A nanobody against the ribonuclease P protein component

The starting design is a 112-residue nanobody modelled against the ribonuclease P protein component from Spirochaetales, possibly a single domain of it.

Target: MKKSLTKKEILRKQSDLKRIFASGKSFKCRGAKILFLPNFLIYNRFAVTLVRKYGNSVERNYSKRILREIYRTQKELISAPYDVVIVLYPGDYSFQDRYEQFNKLLRRANLV

Starting design: EVQLVESGGGLVQAGGSLRLSCVASGITFNNYANAWYRQPPGNERDWVATIFDDETFYADSVKGRFTVSRDNAKNTLYLQMNSLEPEDTATYYCWDGRRRIWGQGTLVTVSS

Modelled complex:
């Protein structure tokens, strides 16, 4: 129950996304990239984006959904307050692969 | 036990300066975000300034007047406040993003 992802925790304003893409710190691993910056809040905000040519709408929606679920279950372990964007690259990645990518990125970013 | 202890608050005339300190114990400040927030009387806690890595970020209302800094050797976060205005009156709180903890606060009162 504590792990629900509320509306205020979703990063969706274009100006906020542009700021993060322009000025965010970034780290990569195979299949994904993290970008992040401190925000003005007391909690983290999160977005998943996909590179151009990621795949069809079914693949895109599935990938976003599983990344949001992975984030939701771990969000209390992540340093705060940051705006965090995960960029996904296409590949034959399972749920477990994406979980491992996400956690590797968090460690490289020193957010855990 | 991890603690943040703020000091340096007090009563100051408008136009004056104060330097706030926040000493950490049980943790070491490093490249994680550390921040100052303030709570004006009867209001919610507002963001003031953040230091993250070697970068600093400021609320529009304090830009050019306040400077956040961090001395990792002394495990201390600072807020230099110049050209103080009555609107700066608040309890100032130190925040550590890795442990998600607040200090107890230090009161700053700016008189006209």
């Amino acid at each position: 129950m504590k792990k629900s992802l509320t509306k205020k925790e979703i990063l969706r304003k274009q100006s906020d996304l542009k700021r993060i893409f322009a000025s965010g710190k970034s780290f990569k691993c195979r299949g994904a990239k993290i970008l992040f910056l401190p925000n003005f809040l007391i909690y983290n905000r999160f977005a998943v984006t996909l590179v151009r040519k990621y795949g069809n709408s079914v693949e895109r929606n599935y990938s976003k959904r599983i990344l949001r679920e992975i984030y939701r279950t771990q969000k209390e372990l992540i340093s705060a307050p940051y705006d965090v964007v995960i960029v996904l690259y296409p590949g034959d990645y399972s749920f477990q692969d994406r979980y491992e990518q996400f956690n590797k990125l968090l460690r490289r970013a020193n957010l855990v | 036990e991890v603690q943040l202890v703020e000091s340096g608050g007090g009563l100051v005339q408008a136009g004056g300066s104060l330097r706030l300190s926040c000493v950490a114990s049980g943790i070491t400040f490093n490249n994680y975000a550390n921040a100052w927030y303030r709570q004006p009387p009867g209001n919610e806690r507002d963001w003031v300034a953040t230091i993250f890595d070697d970068e600093t970020f400021y609320a529009d209302s304090v830009k050019g007047r306040f400077t956040v800094s961090r001395d990792n050797a002394k495990n201390t976060l600072y807020l230099q406040m110049n050209s103080l205005e009555p609107e700066d009156t608040a309890t100032y709180y130190c925040w550590d993003g890795r442990r998600r903890i607040w200090g107890q606060g230090t009161l700053v009162t700016v008189s006209s």

Numbering runs sequentially along each chain, without an antibody scheme. The binder's CDR1 and CDR2 lie across target strand residues K25, F36, P38 and Y82, with CDR1 also reaching N110 and V112. CDR3 follows the target from K75 to P81, while the framework meets the target loop from F40 to I42. All structures and binding effects here are computed, so however plausible they look, they remain unmeasured.

Problem: What does Y32F + A33P, in CDR1, do to the starting design?

Solution: It is expected to hurt greatly, and the complex cannot be placed reliably. Binder Y32 hydrogen bonded to the backbone of target N110 and V112, and A33 used its own backbone to bond to target Y82. Phenylalanine lacks the hydroxyl and proline the backbone NH, so either loss could matter.

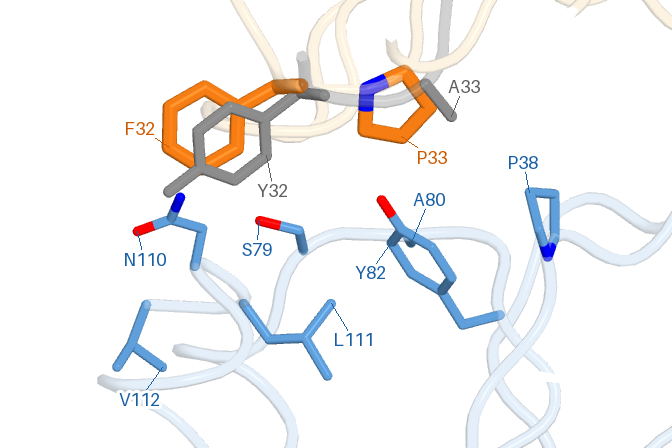
Y32F + A33P near target Y82, N110 and V112, with old side chains gray, new ones orange and target residues blue. Only one of the repeated predictions is pictured each time, with dashes for its possible hydrogen bonds; a bond that most other predictions lack is treated as absent in the text.

Problem: How does Y32N + F57Y, spanning CDR1 and CDR2, compare with the start?

Solution: Predicted binding is about the same. Binder N32 bonds to target Y82 in place of the tyrosine's contacts, while binder R98 picks up the backbone of target N110, perhaps compensating. Y57 rests on target P38 as the phenylalanine did.

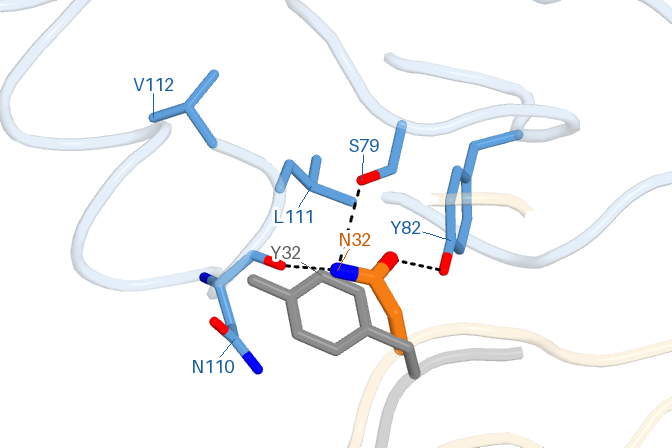
Y32N with target Y82, N110 and V112.

Problem: What follows from A33V in CDR1 with E55T in CDR2?

Solution: A33V + E55T is expected to help greatly and becomes the best design so far. Binder V33 keeps the backbone bond to target Y82, and its larger nonpolar side chain also reaches target P38. Position 55 has no lasting contact before or after. Better filling at 33 is the likely reason, though neither mutation is tested alone.

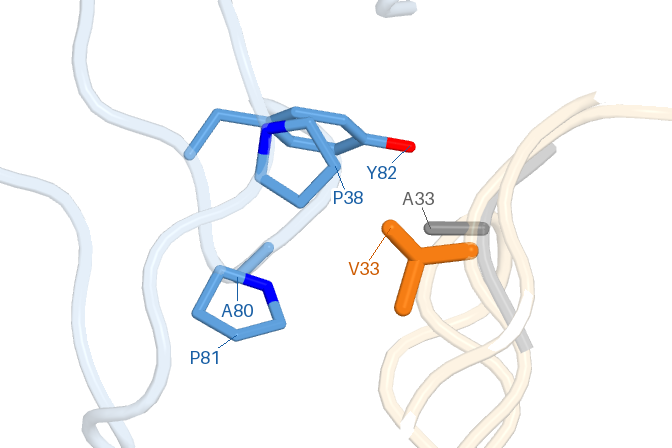
A33V with target P38 and Y82.

Problem: With both mutations carried forward, what does Y32D + V33I + T50D do in CDR1 and CDR2?

Solution: This variant is expected to hurt badly, and no dependable pose emerges. Binder Y32 had been lying against target F36, A109, N110 and L111, and T50 grazed target P38 and F40. Aspartates may be costly to bury in such largely nonpolar surroundings, and isoleucine may fit differently against target P38 and Y82.

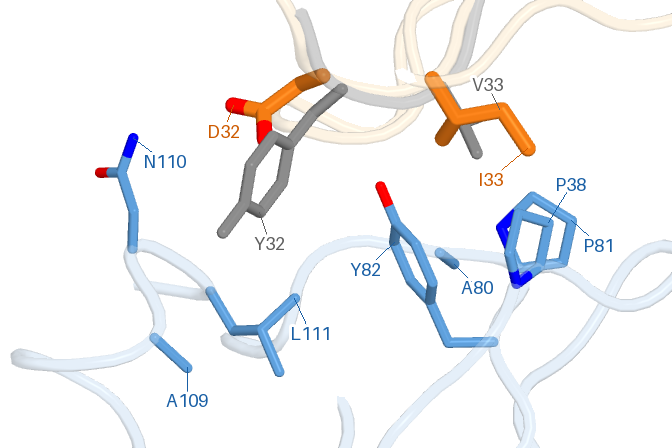
Y32D + V33I, laid onto the earlier design's pose, with target P38, Y82 and N110.

Problem: What about Y32R + T50I + R100F, one mutation in each CDR?

Solution: Together they are expected to hurt severely. Binder R32 still bonds to the backbone of target A109 but brings positive charge near target K25. F100 touches target A80 without the arginine's bonds to the backbone of target K75, E76 and I78. Binder V33 and W95 also lose hydrogen bonds. New contacts, I50 with target F40 and R98 with target N110, apparently cannot compensate.

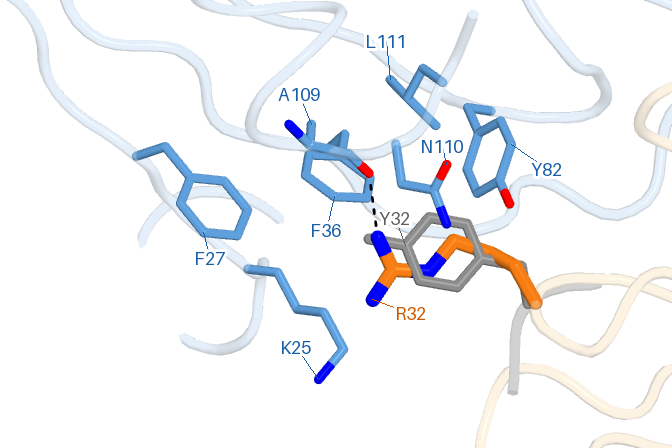
Y32R with target K25, F36 and A109.

Problem: How does F29L + Y32G in CDR1 fare alongside F52W in CDR2?

Solution: The combination is expected to help and is carried forward as the best design so far. Binder W52 keeps the phenylalanine's contacts with target K25, F36, P38 and Y82 and adds L37. G32 gives up the tyrosine's contacts and only brushes target Y82, and position 29 stays out of contact. The broader ring plausibly explains the gain, but it is not isolated.

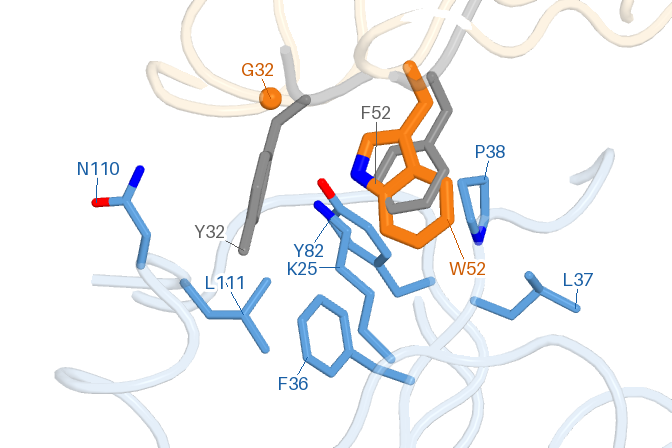
F52W + Y32G with target K25, F36, L37, P38 and Y82.

Problem: What happens when CDR2 takes D53F + F57H?

Solution: The pair is expected to hurt. Binder D53 formed a salt bridge with target K25, whereas F53 merely leans against it. H57 sits against target F40 instead of P38. Lost charge pairing, a more polar ring at 57, or both could contribute.

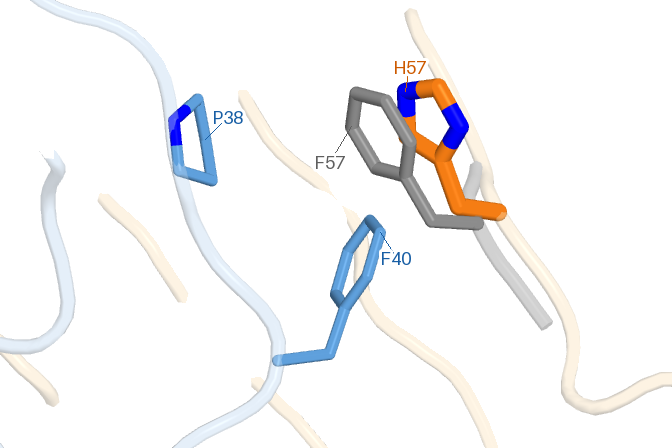
F57H with target P38 and F40.

Problem: What is the effect of N31D in CDR1 with G97L in CDR3?

Solution: N31D + G97L is expected to hurt greatly, leaving the binding mode uncertain. Binder N31 hydrogen bonded to target N110, and G97 paired backbone to backbone with target A80. Such a close approach may leave no room for leucine, although the new charge at 31 could also matter.

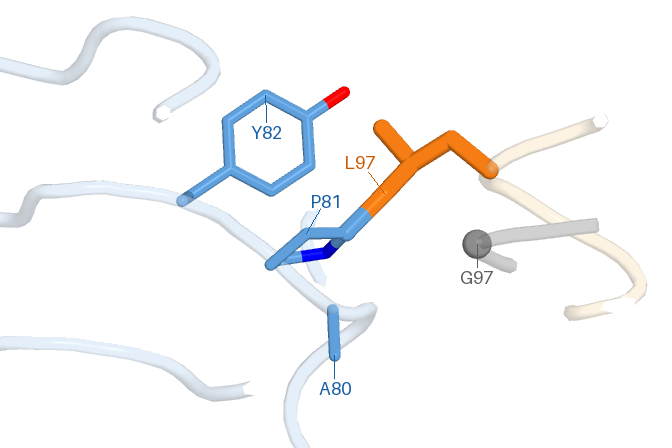
G97L with target A80, P81 and Y82.

Problem: Where does N30G + N34L + F57Y, in CDR1 and CDR2, leave the design?

Solution: Little change is expected, and the mutations are not kept. Binder positions 30 and 34 make no steady contact in either form. Y57 trades target P38 for F40, and the backbones of binder G97 and R98 gain bonds to target S79. Moving the ring at 57 therefore need not be costly.

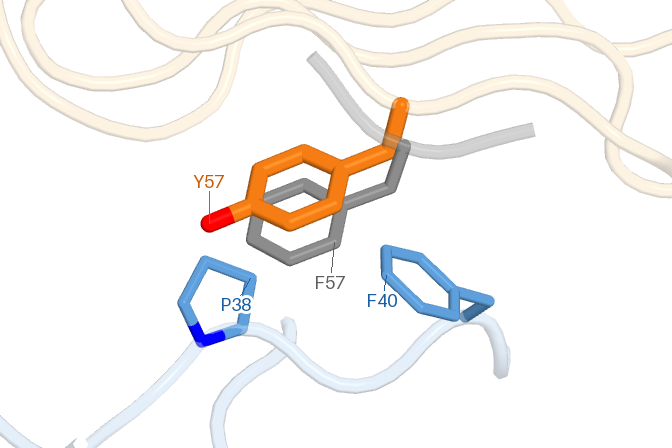
F57Y with target P38 and F40.

Problem: What comes of D53H in CDR2 with G97H + R98Q in CDR3?

Solution: These mutations are expected to hurt badly, and the model finds no convincing placement. They alter the binder residues that paired with target K25 (D53), A80 (G97), and N110 and V112 (R98). Crowding at 97 is again a candidate, though the causes cannot be separated.

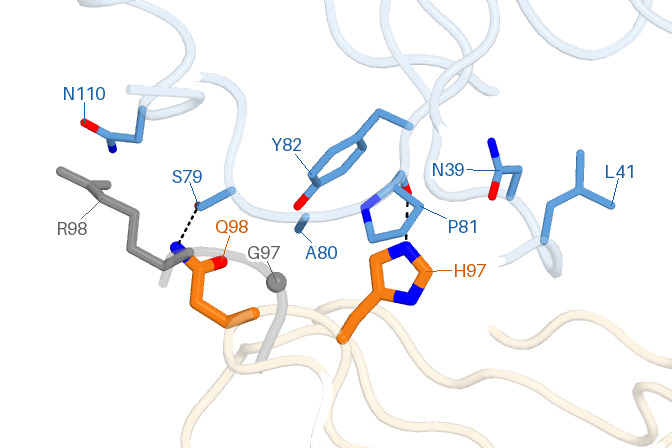
G97H + R98Q with target A80, Y82 and N110.

Problem: How does the design respond to N31Y in CDR1 and R100F in CDR3?

Solution: N31Y + R100F is expected to hurt severely. Binder Y31 loses the bond to target N110. F100 lies along target I78, S79 and A80, but cannot reproduce the arginine's backbone bonds or its salt bridge with target E76. Backbone carbonyls at the end of a helix generally welcome a positive hydrogen bond donor, which may explain why a ring substitutes poorly.

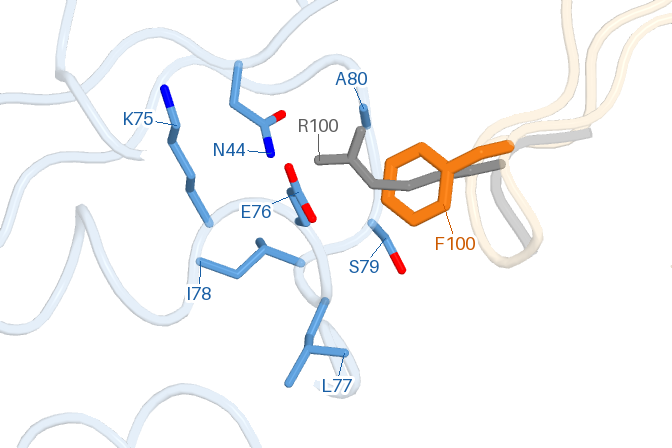
R100F with target K75, E76, I78 and A80.

Problem: What does V33L + D53V + R98Q do across the three CDRs?

Solution: It is expected to make little difference. Binder L33 loses the backbone bond to target Y82 but extends to P81, and Q98 bonds to target S79 and the N110 backbone. V53 hardly reaches target K25. That salt bridge thus looks dispensable here, and its loss may not explain the earlier D53F + F57H result.

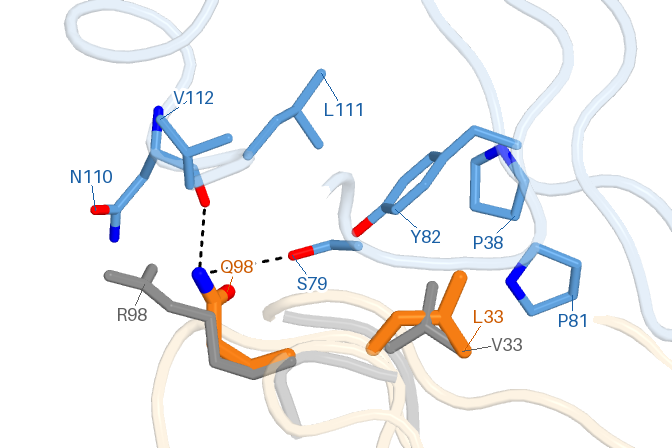
V33L + R98Q with target P38, S79, P81, Y82 and N110.

Problem: What follows from W95V + R98H, both in CDR3?

Solution: The variant is expected to hurt. Binder W95 covered target A80 and P81 and bonded to the A80 backbone, while the short valine makes no steady contact. H98 bonds to target S79 and N110, binder F57 shifts to target F40, and R100 loses its bond to the target E76 backbone. Since 98 remains engaged, the missing tryptophan is the likelier cause.

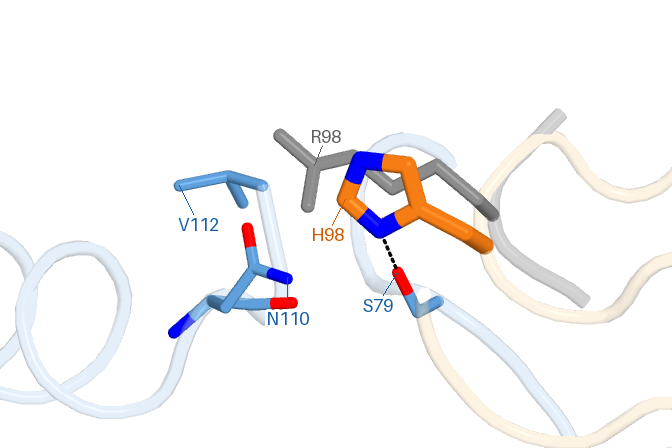
R98H with target S79, N110 and V112.

Problem: How does CDR3 take G97P + R100H?

Solution: The pair is expected to hurt greatly. Binder P97, with no backbone NH, loses the pairing with target A80, and the shorter H100 holds none of the arginine's contacts. Binder W95 gains contact with target I42 but loses its bond to A80, and F57 leaves target P38. The loop's polar grip appears largely undone.

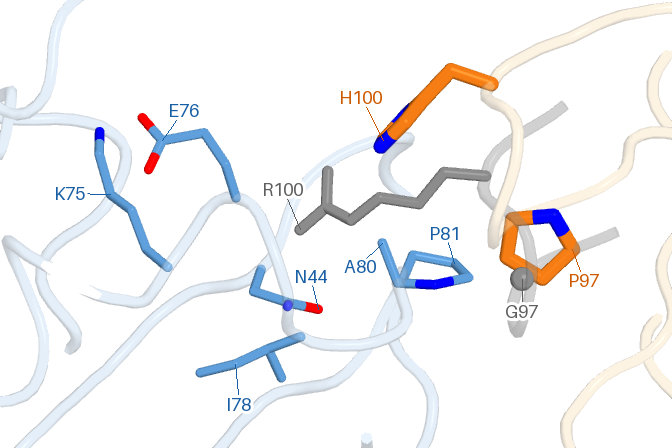
R100H + G97P with target K75, E76, I78 and A80.

Problem: What about F57L in CDR2 with G97E + R100N in CDR3?

Solution: This set is expected to hurt badly, with no trustworthy pose to inspect. The binder loses the ring that met target P38, gains a charged side chain at the close approach to target A80, and swaps the arginine for a short, neutral residue that cannot form the salt bridge with target E76.

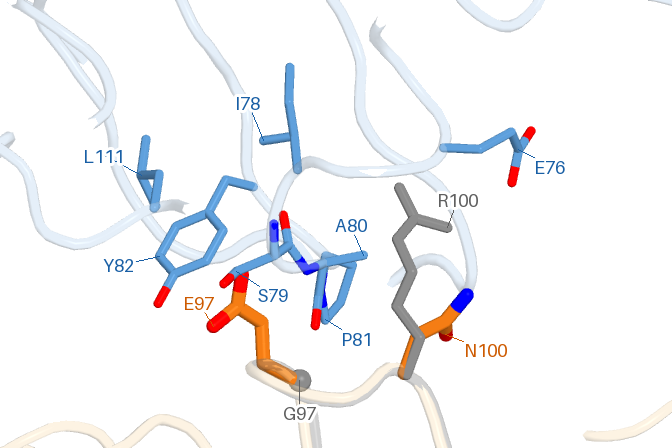
R100N + G97E, laid onto the earlier design's pose, with target E76, I78 and A80.

Problem: What is the result of D53E in CDR2 with R98F in CDR3?

Solution: Predicted binding stays about level. Binder E53 preserves the salt bridge with target K25, and F98 lies against target N110 and V112 instead of hydrogen bonding to them. Binder V33 loses its bond to target Y82, G97 gains one to S79, and F57 moves to F40. Position 98 seems to accept quite different chemistry.

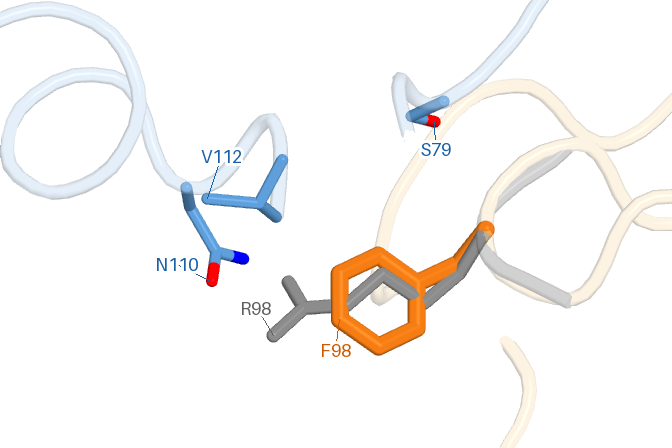
R98F with target S79, N110 and V112.

Problem: How does W52F + D53Y in CDR2 fare with G97I in CDR3?

Solution: It is expected to hurt severely, and the complex cannot be modelled with confidence. The mutations shrink the binder ring covering target F36 to P38, remove the charge facing target K25, and add bulk beside target A80. Earlier designs sat on the target with F52, so suspicion falls more on the other mutations, especially G97I.

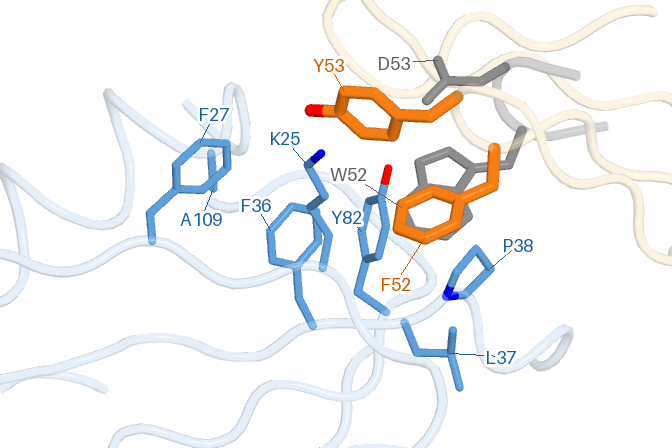
W52F + D53Y with target K25, F36, L37 and P38.

The best design overall carries F29L + Y32G + A33V + F52W + E55T. It is predicted to bind far better than the start, with a confidently modelled interface.

Final design: EVQLVESGGGLVQAGGSLRLSCVASGITLNNGVNAWYRQPPGNERDWVATIWDDTTFYADSVKGRFTVSRDNAKNTLYLQMNSLEPEDTATYYCWDGRRRIWGQGTLVTVSS

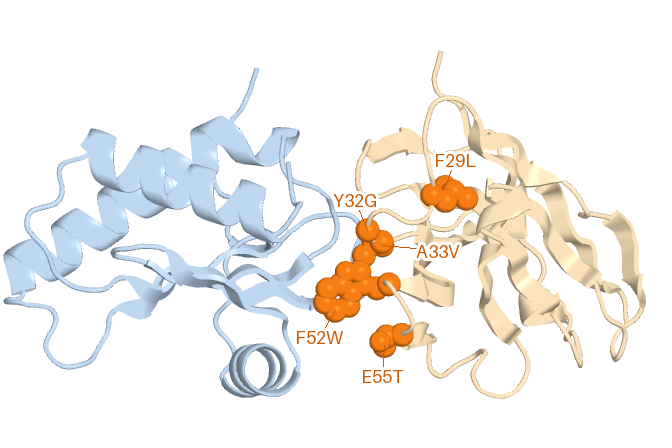
The final complex, with the target pale blue, the binder pale orange and side chains that differ from the start as orange spheres.

The predictions favor nonpolar cover for the target patch around F36, P38 and Y82, supplied by valine or perhaps leucine at binder position 33 and tryptophan at 52, with phenylalanine or tyrosine nearby at 57. Framework Y37, W47 and W102 meet the target loop from F40 to I42, but are untested.

In CDR3, they favor W95 over target A80 and P81, G97 for close backbone pairing with A80, and R100 for target E76 and the neighboring backbone. Every variant replacing G97 or R100 is expected to hurt greatly, although each carries other mutations too. Binder N31, bonded to target N110, also looks worth keeping.

Binder positions 32, 53 and 98 appear more forgiving, with an acid at 53 suitable but optional. On this evidence, avoid any side chain at 97, a neutral replacement at 100, a small residue at 95, proline at 33, and charge at 32 or 50.